# Side-chain changes in a nanobody modelled against a DUF5678 protein

A leucine on a helix near the N-terminus marks the site on the target, a DUF5678 domain-containing protein from Omnitrophica WOR_2 bacterium GWA2_47_8. The binder was a nanobody of 124 residues. All structures and binding effects described here were computed, not measured.

Target sequence: MQKHSHALDWMSAHPEEVDKHGGKWVAVTDGGIVASGDSLPEVSSVLRRKGMKLDDVMVMKVPRKDEEMLAFT

Starting nanobody: QVQLVESGGGLVQTGDSLRLSCAASGRTFSNYLVGWFRQAPGKERELVAAIRGDGSRTYYADFAKGRFTISRDNAKNMLYLRMSSLKPEDTAVYYCAAAALQSIPLSAEFYAYWGQGTQVTVSS

Here is the predicted structure of the unmutated complex.
């Protein structure tokens, strides 16, 4: 069950914003990216300063461009 | 919320063709990158092919190039994999998966929605 479906929907609709965070961890809500960092602890620190908890947002790593497989067909 | 259900698997012979279908639910299916993974016994899931939400870019693994074709029909919320010239090494459970990314990630960890899988068995 995907309890963060609205955050995923936001990401799917805003690829240009997501791509700005390649290789980083992001915290995402239905309104967008609310924190970004090089590690999960860094994202957690940003969220705490905003009065938010990890459990309240969707957190994932965005692939770097060099982790993207080039389309060969 | 996206739900994915695969169909079309079965037992076929070497050289046969088979089309897998993935029925998706959810009004936002067209925004998601979708793809097919496969997993043979004792092996990790591996990406077979993927296609962007708008269909503008595709990816094929080396073993799939020239034999498999991925396509999607956003009006019907369907994803397809046409497999031709099937070989015994194509035997696996095939999974439909969706990612909220358009950079076509190779690793399964980046795909948020998964189907239950459909078995394809290719006899020699």
């Amino acid at each position: 069950m995907q309890k963060h479906s609205h955050a995923l929907d936001w990401m799917s609709a805003h690829p240009e914003e997501v791509d700005k965070h390649g290789g980083k961890w992001v915290a995402v809500t239905d309104g967008g990216i609310v924190a970004s960092g090089d590690s999960l602890p860094e994202v957690s620190s940003v969220l705490r300063r905003k009065g938010m908890k990890l459990d309240d947002v969707m957190v994932m790593k965005v692939p770097r461009k060099d982790e993207e497989m080039l389309a060969f067909t | 919320q996206v739900q994915l259900v695969e169909s079309g698997g079965g037992l076929v012979q070497t050289g046969d063709s088979l089309r897998l279908s993935c029925a998706a639910s959810g009004r936002t299916f067209s925004n998601y990158l979708v793809g097919w993974f496969r997993q043979a016994p004792g092996k990790e899931r591996e990406l077979v092919a993927a296609i962007r939400g708008d269909g503008s870019r595709t990816y094929y693994a080396d073993f799939a190039k020239g034999r498999f074709t991925i396509s999607r029909d956003n009006a019907k919320n369907m994803l397809y994999l046409r497999m031709s010239s099937l070989k015994p090494e194509d035997t696996a459970v095939y999974y439909c998966a969706a990612a909220a990314l358009q950079s076509i990630p190779l690793s399964a960890e980046f795909y948020a929605y998964w189907g239950q899988g459909t078995q394809v068995t290719v006899s020699s």

Numbering is sequential along each chain and follows no antibody scheme. That leucine, target Leu8, lay against the binder's Tyr32 in CDR1 and Ala100, Ala112 and Tyr113 in CDR3. Other CDR3 residues reached target Pro63, Glu68 and Met69. Each variant was compared with the parent sequence, the best design up to that point.

## R52H + T58I + L106I

With R52H + T58I + L106I, predicted affinity was much lower. In CDR2, Arg52 had made no steady contact and Thr58 had only grazed the target's C-terminus, while Leu106 in CDR3 had rested on target Met69. The variant could not be placed reliably, and no single change could be blamed.

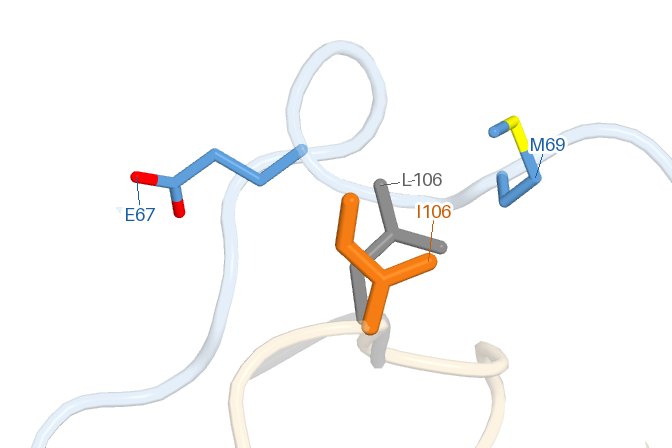
L106I (old side chain gray, new orange) beside target Glu67 and Met69 (blue), with the variant laid onto the parent's pose. Throughout, dashed lines are the polar contacts of just the one model drawn; the text counts only contacts that most of the models share.

## Y113H

Y113H was predicted to be severely damaging. Tyr113 had lain against target Gln2 and Leu8, and the variant yielded no trustworthy pose. Histidine's smaller, more polar ring may cover the leucine poorly.

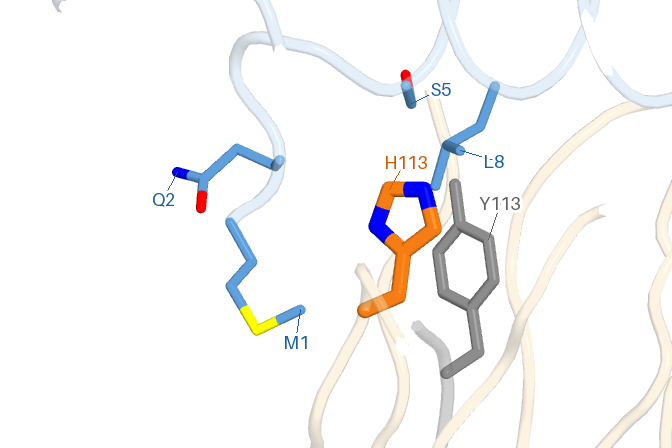
Y113H with target Met1, Gln2, Ser5 and Leu8.

## L106N

L106N was predicted to boost binding. Leu106 had touched only target Met69, whereas Asn106 also met Glu67 and formed a backbone-to-backbone hydrogen bond with it. The binder's Phe110 gained contact with target Lys61. A polar side chain may have helped the loop settle beside this acidic stretch. The variant became the parent sequence.

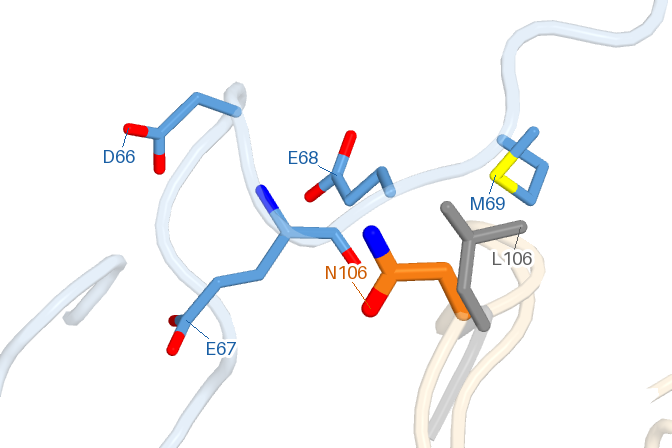
L106N with target Asp66, Glu67, Glu68 and Met69.

## L101I

The L101I variant ranked higher and was carried forward. In CDR3, Leu101 had contacted target Pro63, and Ile101 added Met11 and Met60. Branching nearer the backbone probably suited this nonpolar patch between helix and strand.

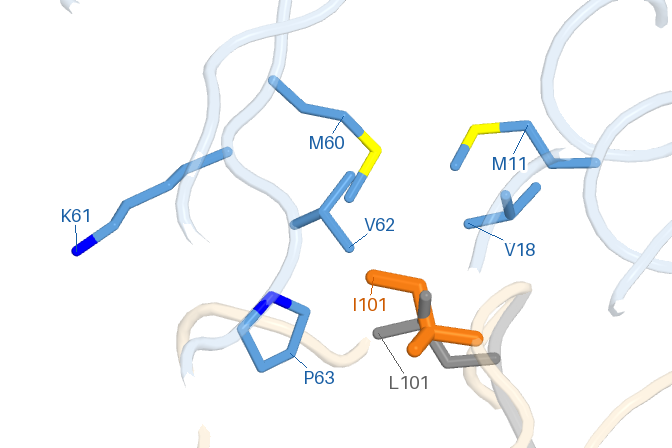
L101I with target Met11, Val18, Met60 and Pro63.

## S103T + P105T + F110Y

The CDR3 combination S103T + P105T + F110Y was predicted to be advantageous and became the parent sequence. Thr103 lost the serine's hydrogen bond to target Glu68 but lay against both Glu68 and Pro63. Thr105 gave up the proline's contact with Pro63. Tyr110 kept Pro63 and exchanged Lys61 and Glu67 for Met60.

Target Glu68 also gained a salt bridge from the binder's Arg52, plus packing and a backbone hydrogen bond from Ile104. These may have outweighed the contacts that the binder's Ala100, Ile101 and Gln102 lost with Met11, Met60 and Pro15, respectively. The three changes could not be credited separately.

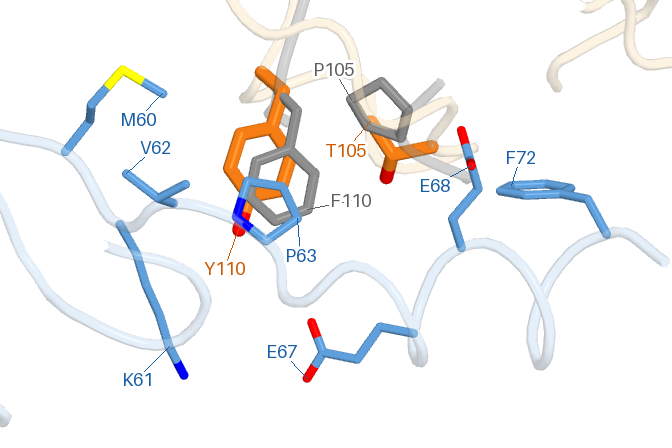
F110Y and P105T with target Met60, Lys61, Pro63, Glu67, Glu68 and Phe72.

## Y32Q

Y32Q was expected to give a far weaker binder. Tyr32 had covered target Leu8 and Ser12 while hydrogen bonding to Asp9 and to the backbone of Leu8 and Asp9. Gln32 offered only a hydrogen bond to Ser12, and the binder's Thr28 lost its bond to Asp9. A flexible amide apparently could not replace a rigid ring with a hydroxyl. The parent sequence was retained.

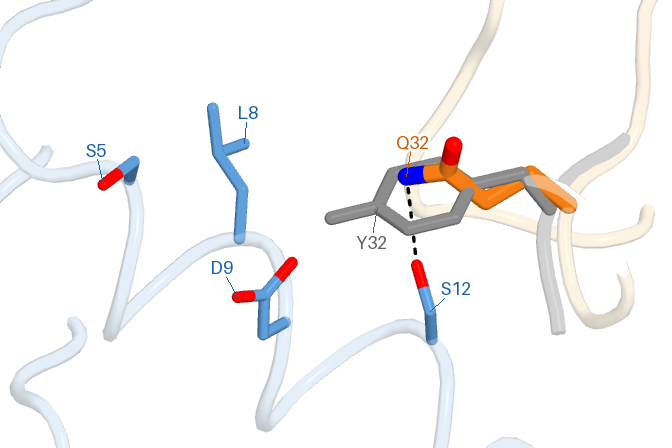
Y32Q with target Ser5, Leu8, Asp9 and Ser12.

## A100L

A100L was predicted to diminish binding sharply, and no reliable complex emerged. Ala100 in CDR3 had sat against target Leu8 and Ser12, where there was probably too little room for leucine.

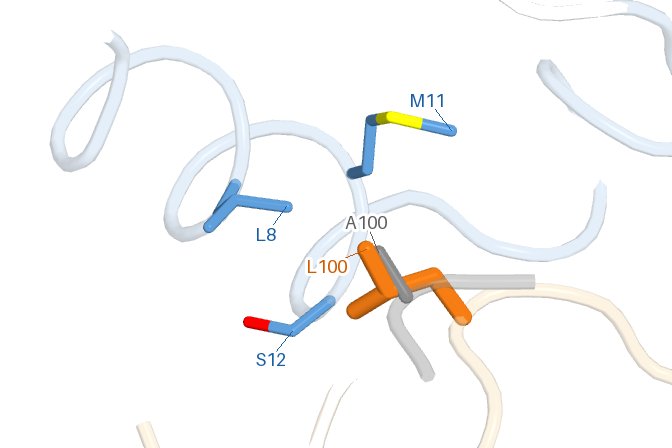
A100L with target Leu8, Met11 and Ser12.

## Y113M

The Y113M variant ranked lower. Met113 held neither of the tyrosine's contacts with target Gln2 and Leu8, and the binder's Ala112 lost its backbone hydrogen bond to Gln2. A new salt bridge from the binder's Arg27 to target Asp9 did not make up the difference. Hydrophobicity without a broad ring seemed insufficient here.

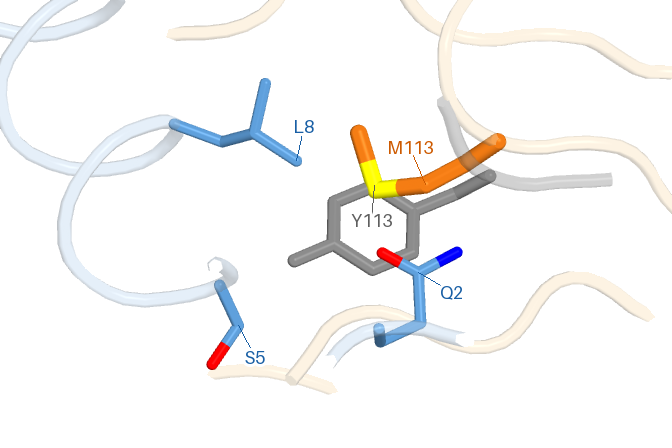
Y113M with target Gln2, Ser5 and Leu8.

## N106V + Y110Q + Y113Q

For N106V + Y110Q + Y113Q, predicted affinity was far lower. Asn106 no longer had a steady contact in the parent sequence, and Val106 reached target Met69. However, Gln110 only brushed Met60 and Pro63, and Gln113 kept Leu8 but lost Gln2. Removing both aromatic rings was a plausible cause, although the changes were not separated.

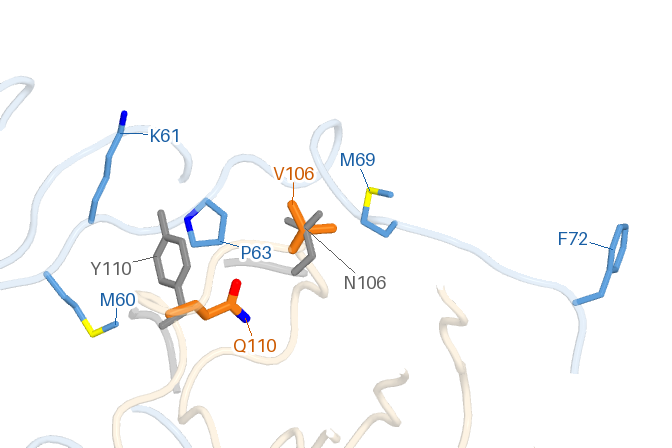
Y110Q and N106V with target Met60, Lys61, Pro63, Met69 and Phe72.

## T105S

T105S was predicted to be tolerated, with no clear gain, so threonine stayed. Thr105 had no steady contact and Ser105 merely grazed target Met69, which suggested that the methyl group mattered little.

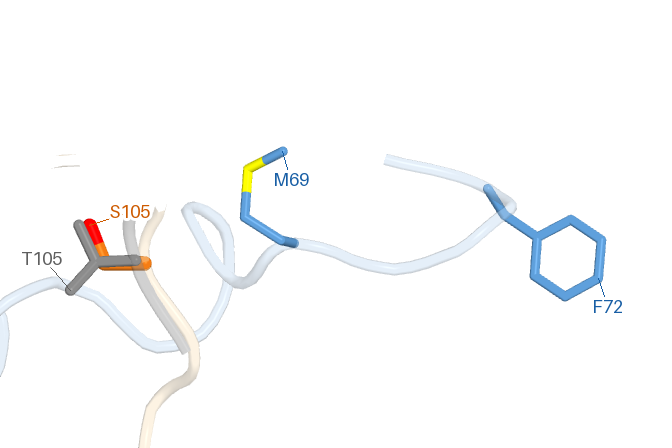
T105S with target Met69 and Phe72.

## N31S + Y32W + Y113G

N31S + Y32W + Y113G was predicted to be highly damaging. In CDR1, Ser31 traded the asparagine's contact with target Ser12 for packing on Leu8 and a hydrogen bond to Asp9. Trp32 kept Leu8 but none of the tyrosine's hydrogen bonds, and Gly113 made no lasting contact. The binder's Ala100 also left Leu8 and Ser12, so the hold on the helix appeared to loosen in several places.

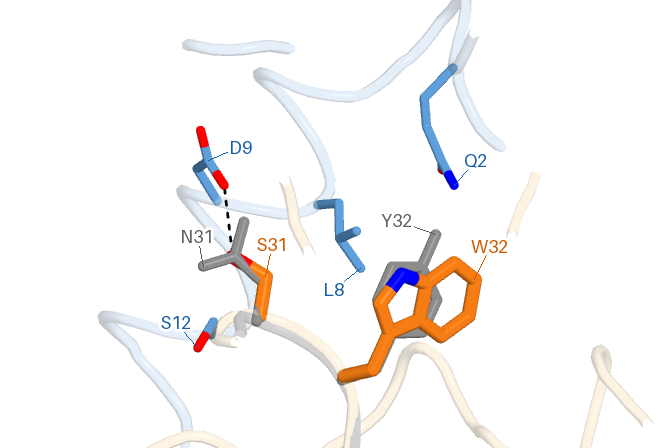
Y32W and N31S with target Gln2, Leu8, Asp9 and Ser12, with the parent laid onto the variant's pose.

## Y32R + I101V + I104L

The Y32R + I101V + I104L variant ranked much lower and had no dependable pose. The changes replaced the ring on target Leu8, shortened the side chain on Pro63 and reshaped the one on Glu68. Given Y32Q, losing the tyrosine may have been enough.

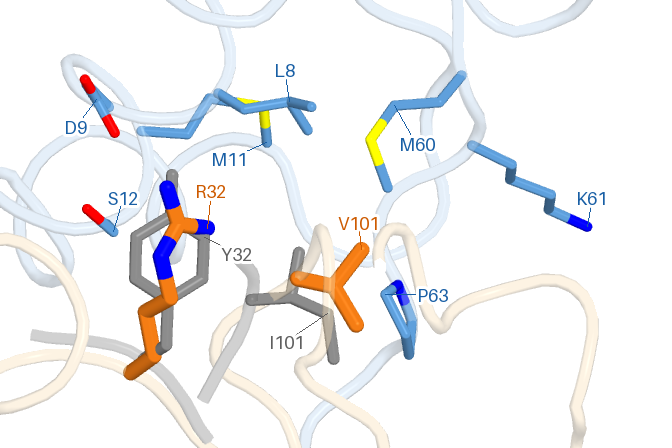
Y32R and I101V with target Leu8, Asp9, Ser12, Met60 and Pro63, with the variant laid onto the parent's pose.

## N31D + Y32K + T103L

N31D + Y32K + T103L was expected to be a much weaker binder. Asp31 added a hydrogen bond to target Ser12, and Leu103 added contact with Lys65. Lys32 formed a salt bridge with Asp9 and a hydrogen bond to Ser12, but lost the packing on Leu8 and the bonds to the helix backbone. Pairing charges apparently did not make up for the tyrosine's fit.

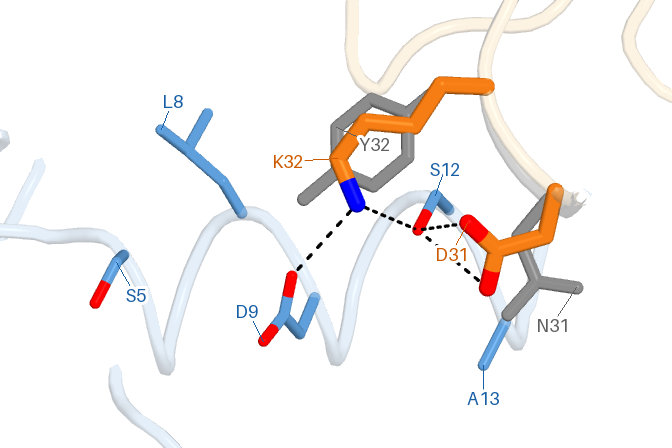
Y32K and N31D with target Leu8, Asp9, Ser12 and Ala13.

## T103Y + I104L + Y113H

T103Y + I104L + Y113H was predicted to diminish binding greatly. Thr103 and Ile104 had both contacted target Glu68, and Tyr113 had covered Gln2 and Leu8. The variant could not be positioned with confidence, but Y113H alone had done the same earlier, so little could be inferred about the other changes.

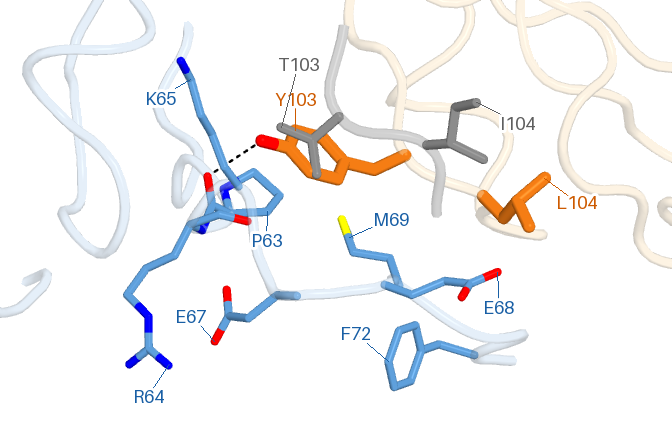
T103Y and I104L with target Pro63, Lys65, Glu68 and Met69.

## N31Q + R52K + I101L

With N31Q + R52K + I101L, predicted affinity was substantially lower, and the pose shifted. Gln31 moved from target Ser12 to Leu8 and Asp9, while Leu101 left Pro63 for Met11, Val18, Met60 and Val62. Lys52 did not keep the arginine's salt bridge to Glu68. The binder's Thr28 lost Asp9, and Tyr32 lost its bond to the Leu8 backbone. The new contacts, including a salt bridge from the binder's Glu109 to target Lys61, seemed not to offset these losses.

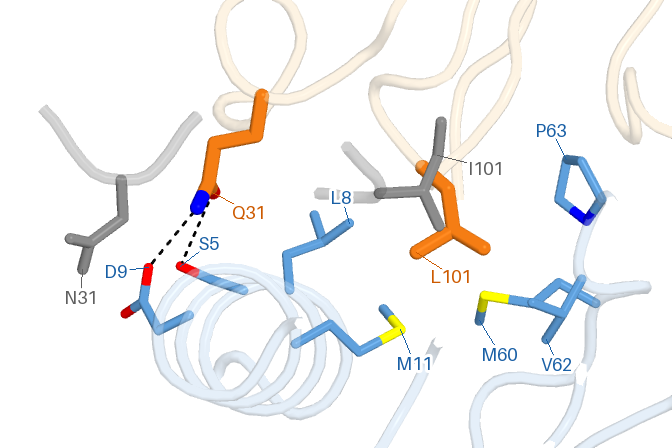
I101L and N31Q with target Leu8, Asp9, Met11, Met60, Val62 and Pro63.

## T103I

T103I left predicted affinity about the same and was not adopted. Ile103 kept target Pro63 and Glu68 and added Lys65, while the binder's Arg57 gained a salt bridge to Glu68. The threonine hydroxyl thus appeared dispensable, and the extra contacts brought no evident benefit.

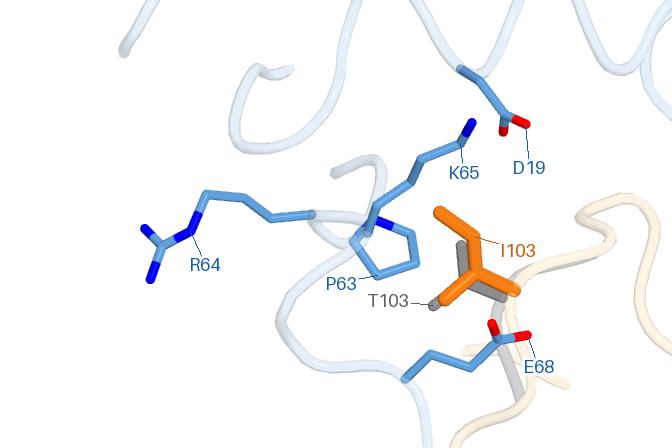
T103I with target Pro63, Arg64, Lys65 and Glu68.

## Y32W + Y110F + Y113M

The Y32W + Y110F + Y113M variant ranked far lower. Trp32 covered target Leu8 and Ser12 and hydrogen bonded to Ser12, but the bonds to Asp9 and the helix backbone disappeared, as did the hold of the binder's Thr28 on Asp9. Phe110 kept Pro63 and swapped Met60 for Lys61 and Val62, and Met113 again lacked steady contact. The drop exceeded that of Y113M alone, implicating one or both ring replacements.

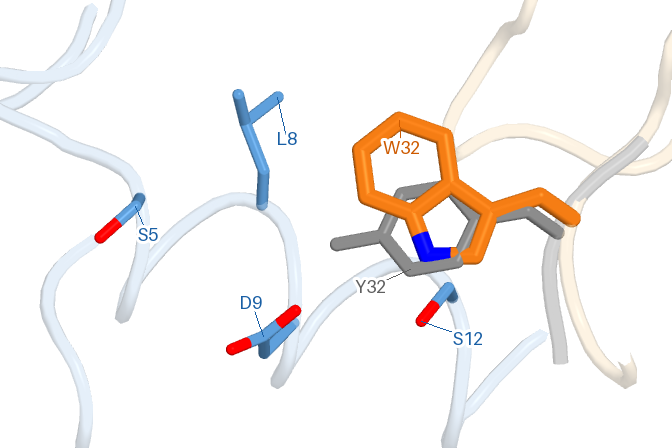
Y32W with target Ser5, Leu8, Asp9 and Ser12.

## Y32S

Y32S was predicted to be very damaging and gave no credible pose. Serine retains a hydroxyl but is probably too short to reach target Asp9 as tyrosine did, and it has no ring to cover Leu8.

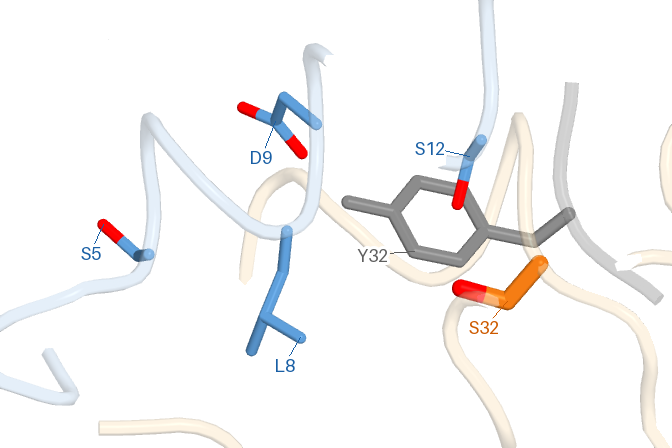
Y32S with target Ser5, Leu8, Asp9 and Ser12.

## A112I

A112I was predicted to be neutral, and the parent sequence stood. Ile112 kept target Leu8 and packed against Gln2 in place of the alanine's backbone hydrogen bond. The added packing may have balanced that loss and the contacts dropped by the binder's Ala100 and Tyr110 with target Ser12 and Met60.

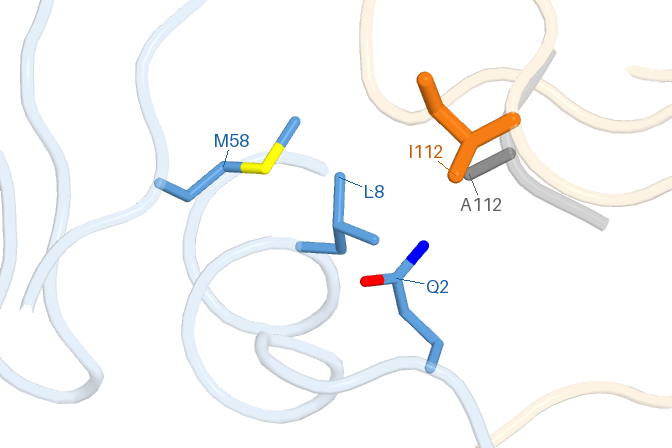
A112I with target Gln2, Leu8 and Met58.

## The best design

The best design carried L101I + S103T + P105T + L106N + F110Y, all in CDR3. It ranked far higher than the starting nanobody, and its interface was modelled with confidence.

Final sequence: QVQLVESGGGLVQTGDSLRLSCAASGRTFSNYLVGWFRQAPGKERELVAAIRGDGSRTYYADFAKGRFTISRDNAKNMLYLRMSSLKPEDTAVYYCAAAAIQTITNSAEYYAYWGQGTQVTVSS

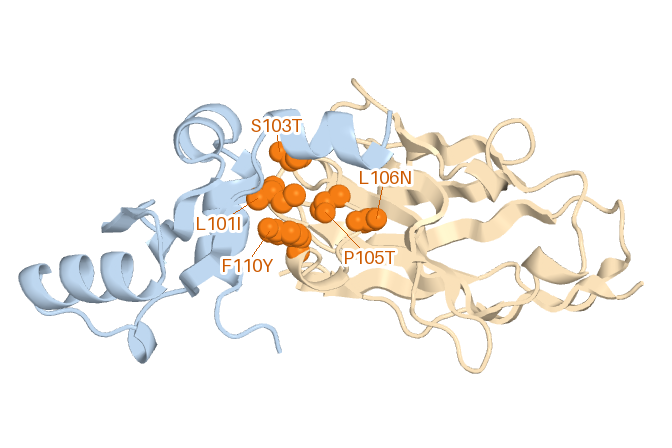
The whole final complex, with the target pale blue, the binder pale orange and the side chains that differ from the start as orange spheres.

## What the predictions favored

On the target helix around Leu8, Asp9 and Ser12, the predictions favored tyrosine at binder position 32, which combined packing with hydrogen bonds, alongside Thr28 on Asp9. They also favored a small residue at 100 and tyrosine at 113, over target Gln2 and Leu8. Every variant that replaced either tyrosine ranked lower, as did leucine at 100.

Around target Met60 and Pro63, the preferred binder residues were isoleucine at 101 and an aromatic at 110, the latter supported only by combined changes. Target Glu68 was held by the binder's Arg52 and the backbone of Ile104, with threonine or isoleucine alongside at 103. Asparagine was favored over leucine at 106, although its contacts did not persist. Position 105 accepted serine or threonine, and 112 alanine or isoleucine. The predictions argued most strongly against crowding the helix or giving up the tyrosines on Leu8, even in exchange for a new salt bridge.